Engineer: The target is RNA pyrophosphohydrolase from a Rhodospirillaceae bacterium, with this sequence: MVTDLYRSGVGIMLLNTERRILMGKRIGVESRAWQMPQGGIDECEDPQSAAVRELLEEVGTDKIEILGVSKSWLRYDLPGNMAATSWNGKYKGQRQKWFAMMFTGLDSDINLYTSEHPEFEEWAWMEPEKCLQEIIDFKKLLYRSVFKEFAKFLSS

The starting design is a 64-residue minibinder: SELNAMIARLERRKAELIRELKAMGDREGDPLYYHLQDELVVIMGVLADLYRERAERRARGEDQ

Predicted structure:
């Protein structure tokens, strides 16, 4: 029996008071380079701890309040043949718990260069539709699911 | 170590992809451009995992 495996991770929909979403531009990617912060869950780490850790590593701040967490794991499959070469072919995609968070700091608290291996070279607050335009195609369905799950935090 | 060798290999591929995509410029209508871009994004995710695993091993004294 072959078990389809998804790598467990977290994603972060960080909102400011204008209900715009934090996006970071991945270093060295010219188009569709923007994404919400995300990362894997470490061994023995709970999803909420992973989400705060990833935010701190990628965005440089933990000045947030958690608004909610996705009810289920949201999934996406890796494109094409990349499942065979990524993580030694162990996973067909990722499954992620998503966290909606309200930013309680100042924009000056955002620092993309706090870790040894920065993920982002630029950041911006974006409307949800812009986020969907900017995310790479194989993650668009995931992002639509995240925005549907957290719709109550996006309306005003 | 095997972890460090894997990281080095993926870092080289990442650099190659960035260089190749930059050289292609505004060829966003080309299927090859999108394929290479997808590969780059996947590699960046894998590297993030591997960097964390390496940091964990170093914190436990297993890789240094």
């Amino acid at each position: 029996m072959v078990t389809d495996l998804y790598r467990s991770g977290v994603g972060i929909m960080l909102l400011n008071t204008e209900r715009r979403i934090l996006m970071g531009k991945r270093i060295g990617v010219e188009s569709r380079a923007w994404q919400m912060p995300q990362g894997g869950i470490d061994e023995c780490e709970d999803p909420q701890s992973a989400a705060v850790r990833e935010l701190l590593e990628e965005v440089g701040t933990d000045k947030i309040e958690i608004l909610g967490v996705s009810k289920s794991w949201l999934r996406y499959d890796l494109p094409g043949n990349m499942a065979a070469t990524s993580w030694n072919g162990k996973y067909k995609g990722q499954r992620q718990k998503w966290f909606a968070m309200m930013f309680t700091g100042l924009d000056s608290d955002i620092n993309l260069y706090t870790s040894e291996h920065p993920e982002f070279e630029e950041w911006a607050w974006m409307e949800p539709e812009k986020c969907l335009q900017e995310i790479i195609d194989f993650k668009k369905l995931l992002y639509r699911s995240v925005f549907k799950e957290f719709a109550k935090f996006l309306s005003s | 170590s095997e972890l460090n060798a894997m990281i080095a290999r993926l870092e080289r591929r990442k650099a190659e992809l960035i260089r190749e995509l930059k050289a292609m410029g505004d060829r966003e209508g080309d299927p090859l451009y999108y394929h290479l871009q997808d590969e780059l994004v996947v590699i960046m995710g894998v590297l993030a995992d591997l960097y964390r695993e390496r940091a964990e091993r170093r914190a436990r004294g297993e890789d240094q």

What is the site like?

Analyst: The target offers basic residues (R7, R26, R32, K139), a hydrophobic surface (L78, P79, M82, W87, I136, F138) and an acidic patch (D42, E54, E57). The binder meets it mainly through helix 2. All structures and binding effects here are computed predictions, not experimental findings. Each design is compared with the template, the best design so far, and mutations always refer to the binder.

Engineer: What does V41T+R54F do?

Analyst: It is expected to reduce affinity. On helix 2, V41 rests against target R26, I136 and F138, while R54 only grazes target H117. The mutant has no reliable pose. Threonine may put a hydroxyl where a nonpolar group fits better, but the mutations are not separated.

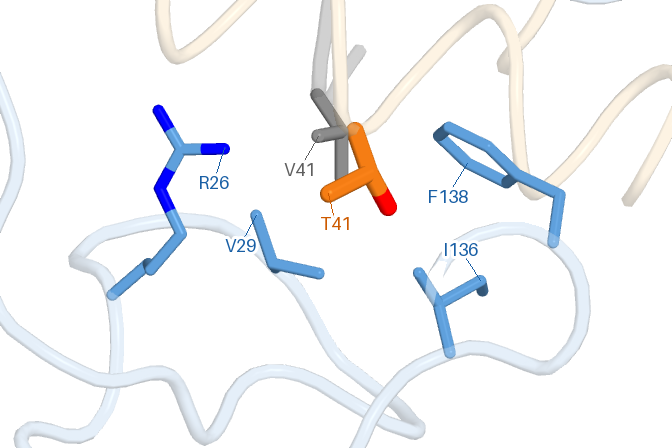
V41T, with the old side chain gray, the new one orange, and target R26, V29, I136 and F138 blue. These views use one predicted model apiece and draw its polar contacts as dashes; the description keeps to bonds found in a majority of the models.

Engineer: And E28P+V46E+R52N?

Analyst: Reduced affinity is expected. In the template, loop residue E28 has no steady contact, V46 lies against target S86 and W87, and R52 forms salt bridges with the acidic patch. The new contacts are uncertain, but charging a hydrophobic contact and removing those bridges could both be costly.

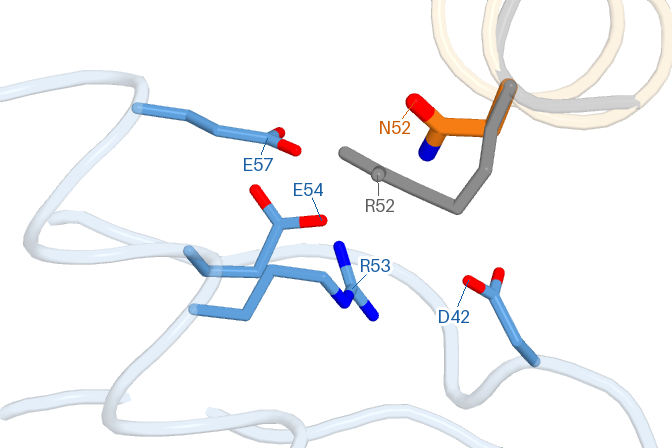
R52N overlaid on the template's pose, with target D42, R53, E54 and E57.

Engineer: What about E11R+G45K?

Analyst: This pair is expected to reduce affinity. Neither E11 on helix 1 nor G45 on helix 2 steadily touches the target, and the mutant cannot be placed confidently. Lysine at 45 might be repelled by nearby target K139, though no contact establishes that.

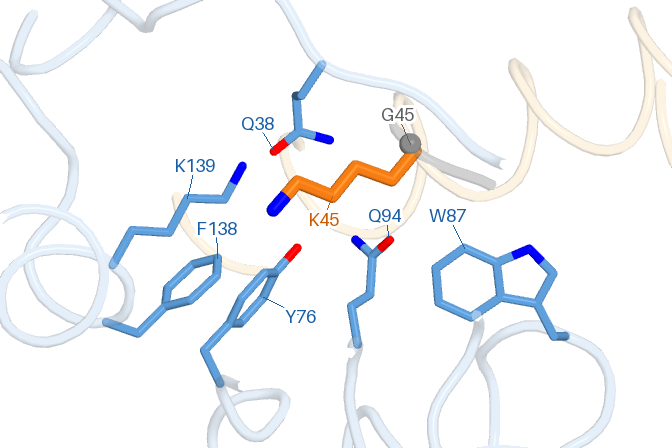
G45K overlaid on the template's pose, with target Y76, W87, Q94 and K139.

Engineer: How does M6F+E11D fare?

Analyst: Predicted affinity is about the same, so the template stays. On helix 1, position 6 trades methionine's contact with target N88 for phenylalanine's with target W87, perhaps an even exchange. Position 11 still has no steady partner.

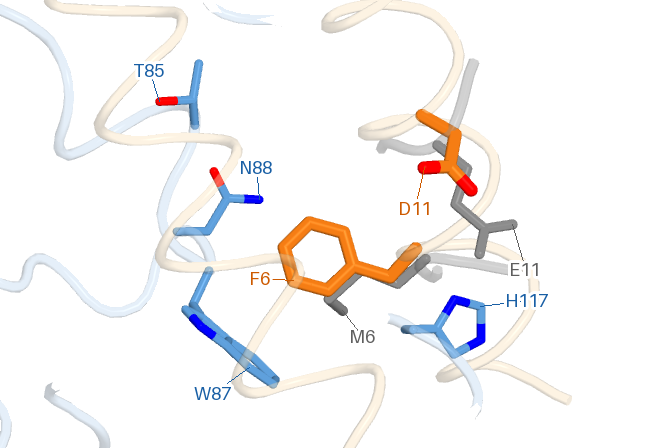
M6F+E11D with target T85, W87, N88 and H117.

Engineer: What happens with E28D+D38N?

Analyst: It is expected to enhance affinity and becomes the template. In the loop, D28 forms a salt bridge with target R32 that E28 lacks. On helix 2, D38 lies against target M82 and F138, and N38 against P79 and F138. A neutral amide may suit that nonpolar surface better, but either mutation could be responsible.

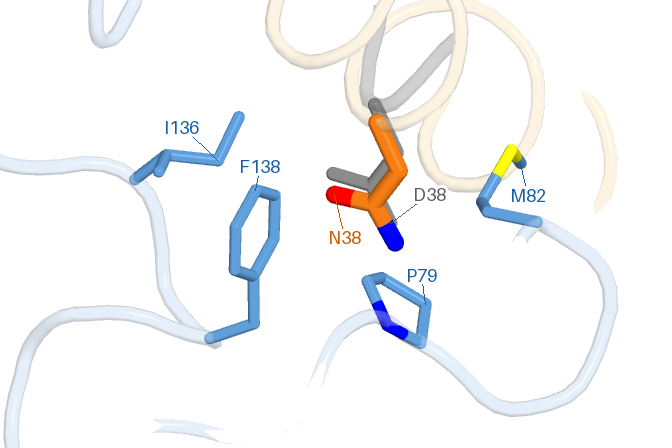
D38N with target P79, M82, I136 and F138.

Engineer: And Y34L+Q37K+R58V?

Analyst: A large reduction in affinity is expected. On the template's helix 2, Y34 leans on target R32, Q37 hydrogen-bonds to target S31, and R58 brushes target E116. Disrupting the S31 bonds is one possible cause, but there is no dependable mutant pose to check.

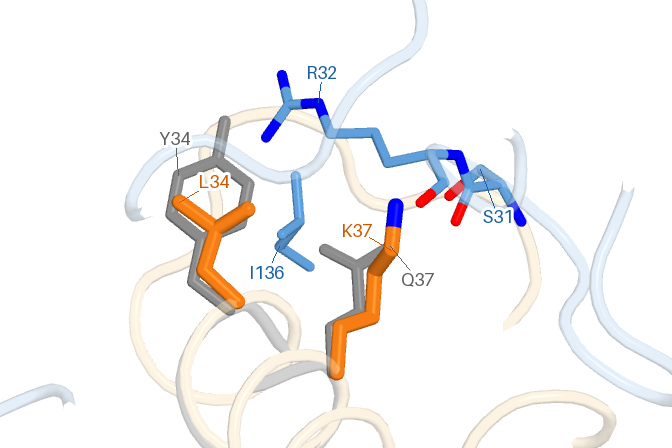
Y34L+Q37K overlaid on the template's pose, with target S31, R32 and I136.

Engineer: What does I18E+V42I give?

Analyst: It is expected to reduce affinity sharply. I18 on helix 1 touches target G28, and V42 on helix 2 nestles against target L78 and M82. The mutant's placement is unresolved. Glutamate may spoil a nonpolar contact, or isoleucine may crowd a snug one.

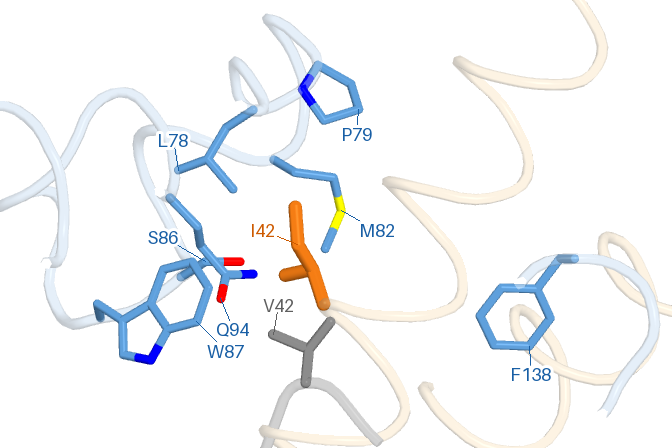
V42I with target L78, P79, M82 and F138.

Engineer: What about V41A alone?

Analyst: That is expected to reduce affinity. No trustworthy pose emerges, but alanine is probably too small to replace valine's packing against target R26, I136 and F138.

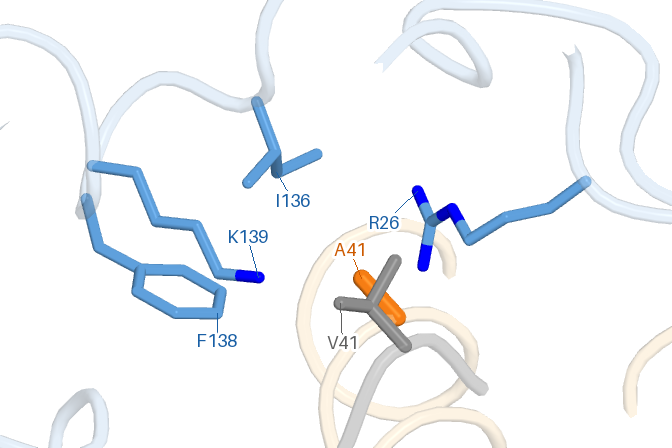
V41A with target R26, I136, F138 and K139.

Engineer: How about Q37S+E39Y+R58Q?

Analyst: Affinity is expected to be greatly reduced. In the template, Q37 bonds to target S31, E39 rests on target M82, and R58 is peripheral. Serine may be too short to reach S31, or tyrosine too bulky beside M82. Without a credible pose, the cause stays open.

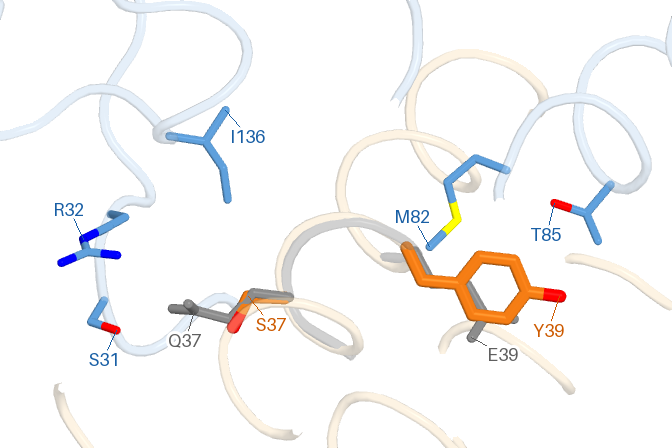
Q37S+E39Y overlaid on the template's pose, with target S31, R32 and M82.

Engineer: And M44Q+Y51W?

Analyst: Enhanced affinity is expected, making this the template. On helix 2, M44 lies against target R26 and V29, whereas Q44 only skims target E119. W51 keeps tyrosine's contact with target H117. Elsewhere, binder D26 and Y33 gain hydrogen bonds to target S31 and binder K22 meets target G28, while Q37 loses its bond to the S31 side chain and L40 leaves target V29. The benefit may come from this rearrangement, and neither mutation can be credited alone.

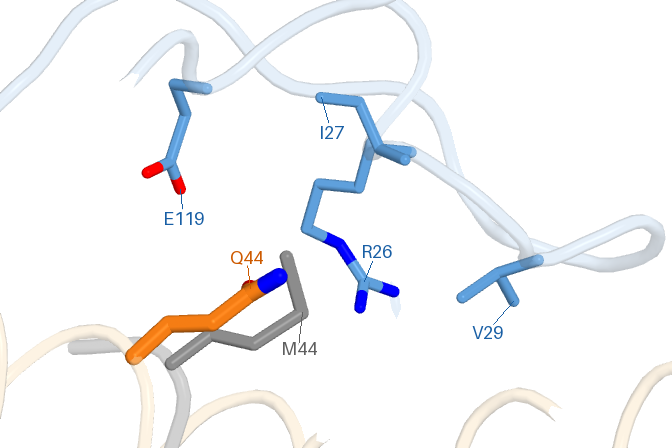
M44Q with target R26, I27, V29 and E119.

Engineer: What comes of K14R+Q37R+G45E?

Analyst: This design is expected to enhance affinity, and all three mutations carry forward. Where G45 hardly reaches the target, E45 forms salt bridges with target R26 and K139, hydrogen-bonds to Y76 and Q94, and lies against W87. R37 keeps glutamine's packing with target V29, R32 and I136, gaining a bond to the S31 side chain but losing one to the R32 backbone. R14 on helix 1 merely brushes target I27. An acid filling a basic pocket is the likeliest explanation, although no design isolates it.

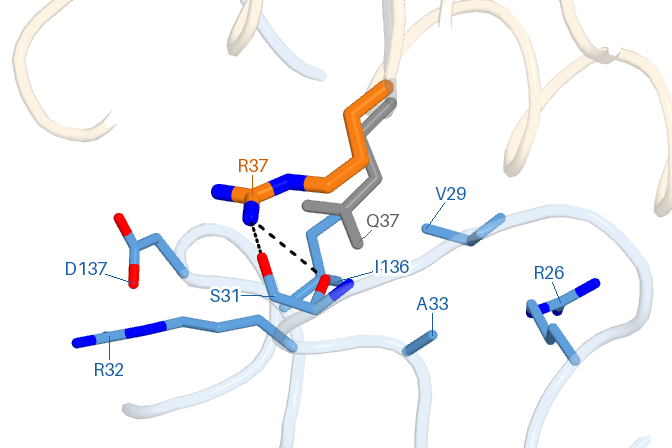
Q37R with target V29, S31, R32 and I136.

Engineer: What about W51Y+R54Y?

Analyst: Expected affinity is essentially unchanged, and the template stands. Either ring at 51 lies against target H117, and position 54 loses only a glancing contact with it. Small packing gains and losses elsewhere may cancel.

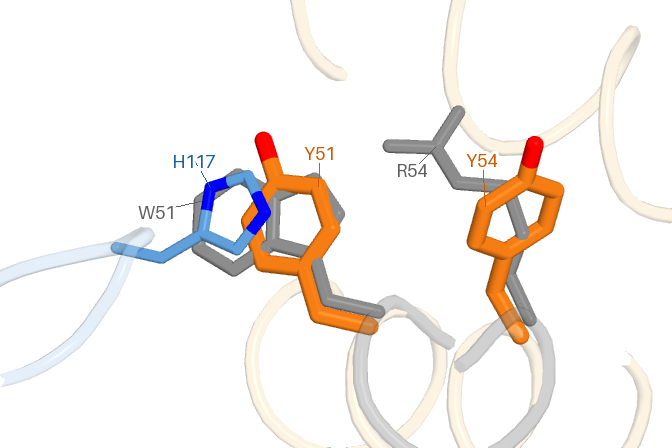
W51Y+R54Y with target H117.

Engineer: And D26T+V46I+W51S?

Analyst: Together they are expected to reduce affinity. Loop residue T26 lacks aspartate's hydrogen bond to target S31, and S51 scarcely reaches target H117. I46 keeps valine's contacts with target S86 and W87, so the other two mutations are likelier causes.

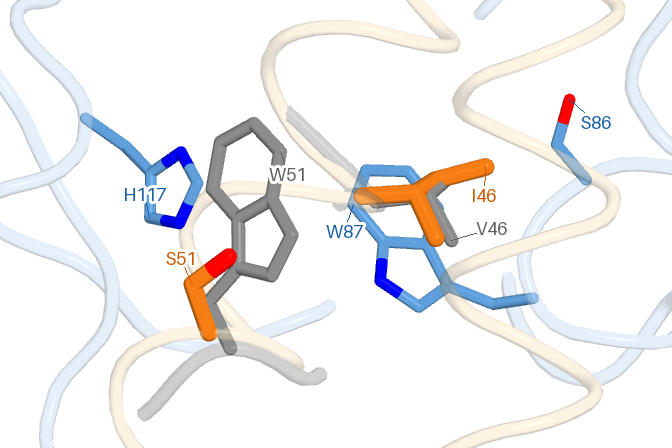
V46I+W51S with target S86, W87 and H117.

Engineer: How does R37Y+R54G do?

Analyst: The prediction is reduced affinity. Y37 packs more broadly, adding target R26 and A33, and bonds to the R32 backbone, but it loses arginine's hydrogen bonds to target S31. Binder I18 and L40 lose their packing too. G54 gives up little contact, although glycine may destabilize the helix.

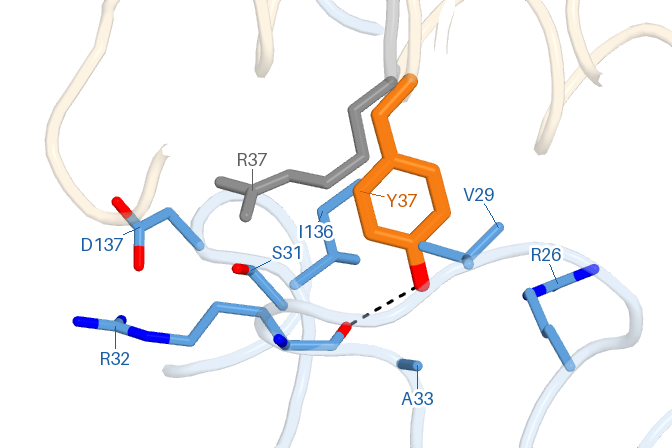
R37Y with target R26, V29, S31, R32, A33 and I136.

Engineer: What does G25N do?

Analyst: No real change in affinity is expected, and it is not kept. This loop glycine only grazes target E30, and asparagine finds no steady partner. Binder R37 loses its bond to the target S31 side chain at no evident cost.

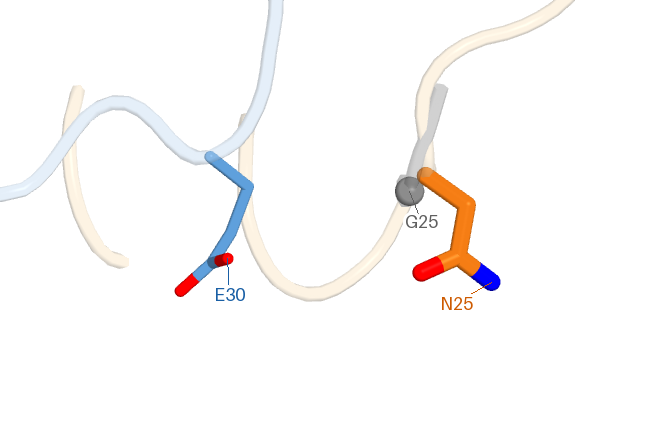
G25N with target E30.

Engineer: And V41M?

Analyst: Methionine is expected to reduce affinity. Like valine, it touches target R26, I136 and F138, but binder V42 loses packing with target P79, and binder E45 with target R26. The longer side chain may displace its neighbors. Taken with alanine and threonine, this suggests that both size and nonpolar character matter here.

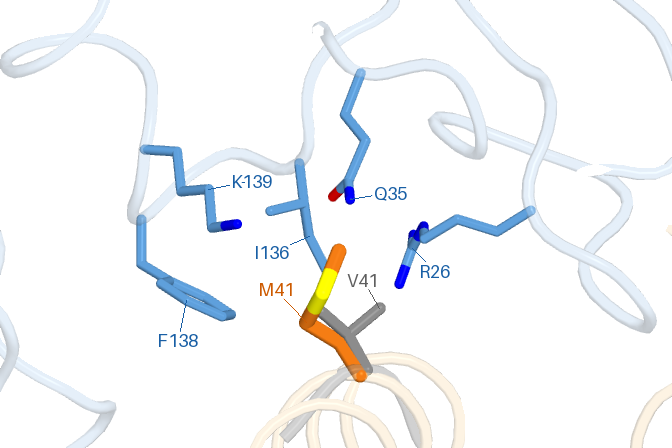
V41M with target R26, I136, F138 and K139.

Engineer: What about Y34D?

Analyst: It is expected to enhance affinity and joins the template. Neither residue at this helix 2 position has a steady target contact, so the contacts do not explain the gain. Binder Y33 even loses a bond to target S31, and binder R37 sits near the like charge of target R32. Longer-range attraction to the basic site is one possibility.

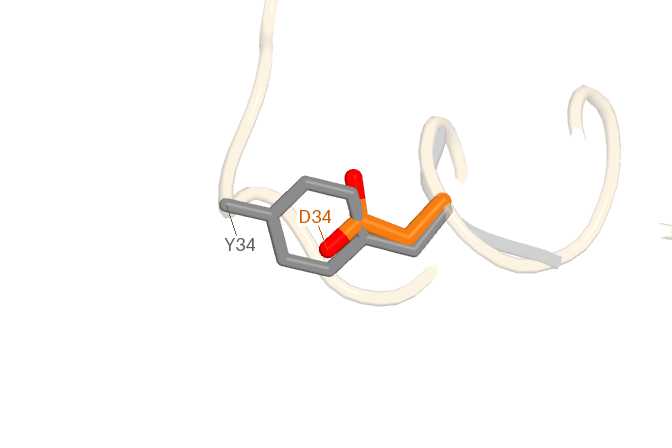
Y34D, with no target residue close enough to draw.

Engineer: How does H35A fare?

Analyst: Predicted affinity holds level, so the template remains. On helix 2, H35 barely reaches target M82, and alanine has no steady contact. Binder N38 also loses its packing with M82, apparently harmlessly.

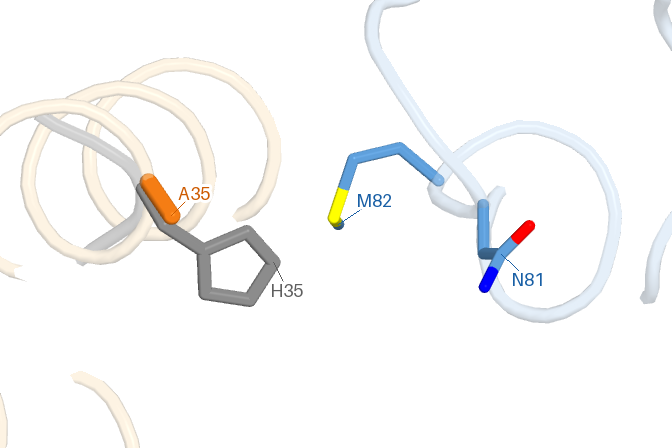
H35A with target N81 and M82.

Engineer: And D63P?

Analyst: It is expected to leave affinity much as it is, and is not adopted. Neither residue in the binder's tail engages the target, though binder V42 loses contact with target P79.

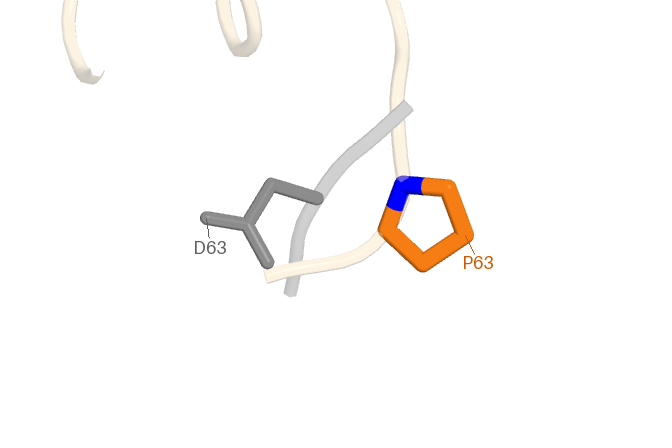
D63P, with no target residue near enough to show.

Engineer: Which design is best overall?

Analyst: The one carrying K14R+E28D+Y34D+Q37R+D38N+M44Q+G45E+Y51W. Its modelled interface is confident, and its predicted affinity is far better than the start's: SELNAMIARLERRRAELIRELKAMGDRDGDPLYDHLRNELVVIQEVLADLWRERAERRARGEDQ

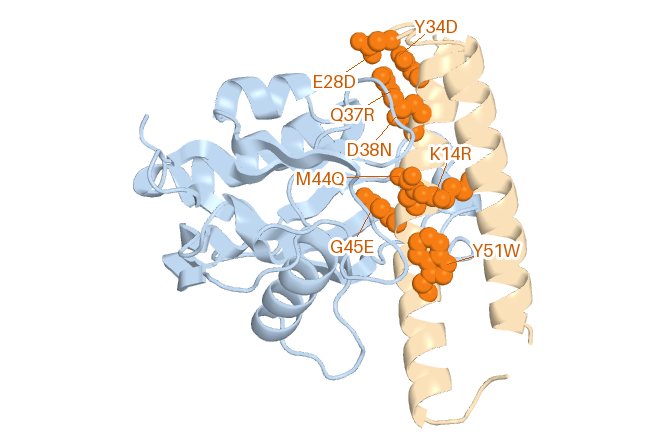
The final complex, with the target pale blue, the binder pale orange, and side chains that differ from the start as orange spheres.

Engineer: What does this target want from a binder?

Analyst: The predictions favor a helix with compact hydrophobic side chains at its center: V41 against target I136 and F138, V42 against L78, P79 and M82, and V46 against S86 and W87. Around them they favor complementary charges, with E45 facing target R26 and K139, D49 facing R7, D28 facing R32, and R52 facing D42 and E54.

The best model also has D26 and R37 hydrogen-bonding to target S31, Q44 bonding to target R26 and the I27 backbone, neutral N38 on the hydrophobic surface, and an aromatic residue at 51 against target H117. Aspartate is favored over tyrosine at 34 despite making no direct contact.

The predictions most clearly disfavor shrinking or enlarging V41. Designs with several mutations suggest, less firmly, avoiding a polar residue at 41, extra bulk at 42, a positive charge at 45, acids at 18 or 46, and loss of R52, the ring at 51 or the hydrogen bonds to target S31.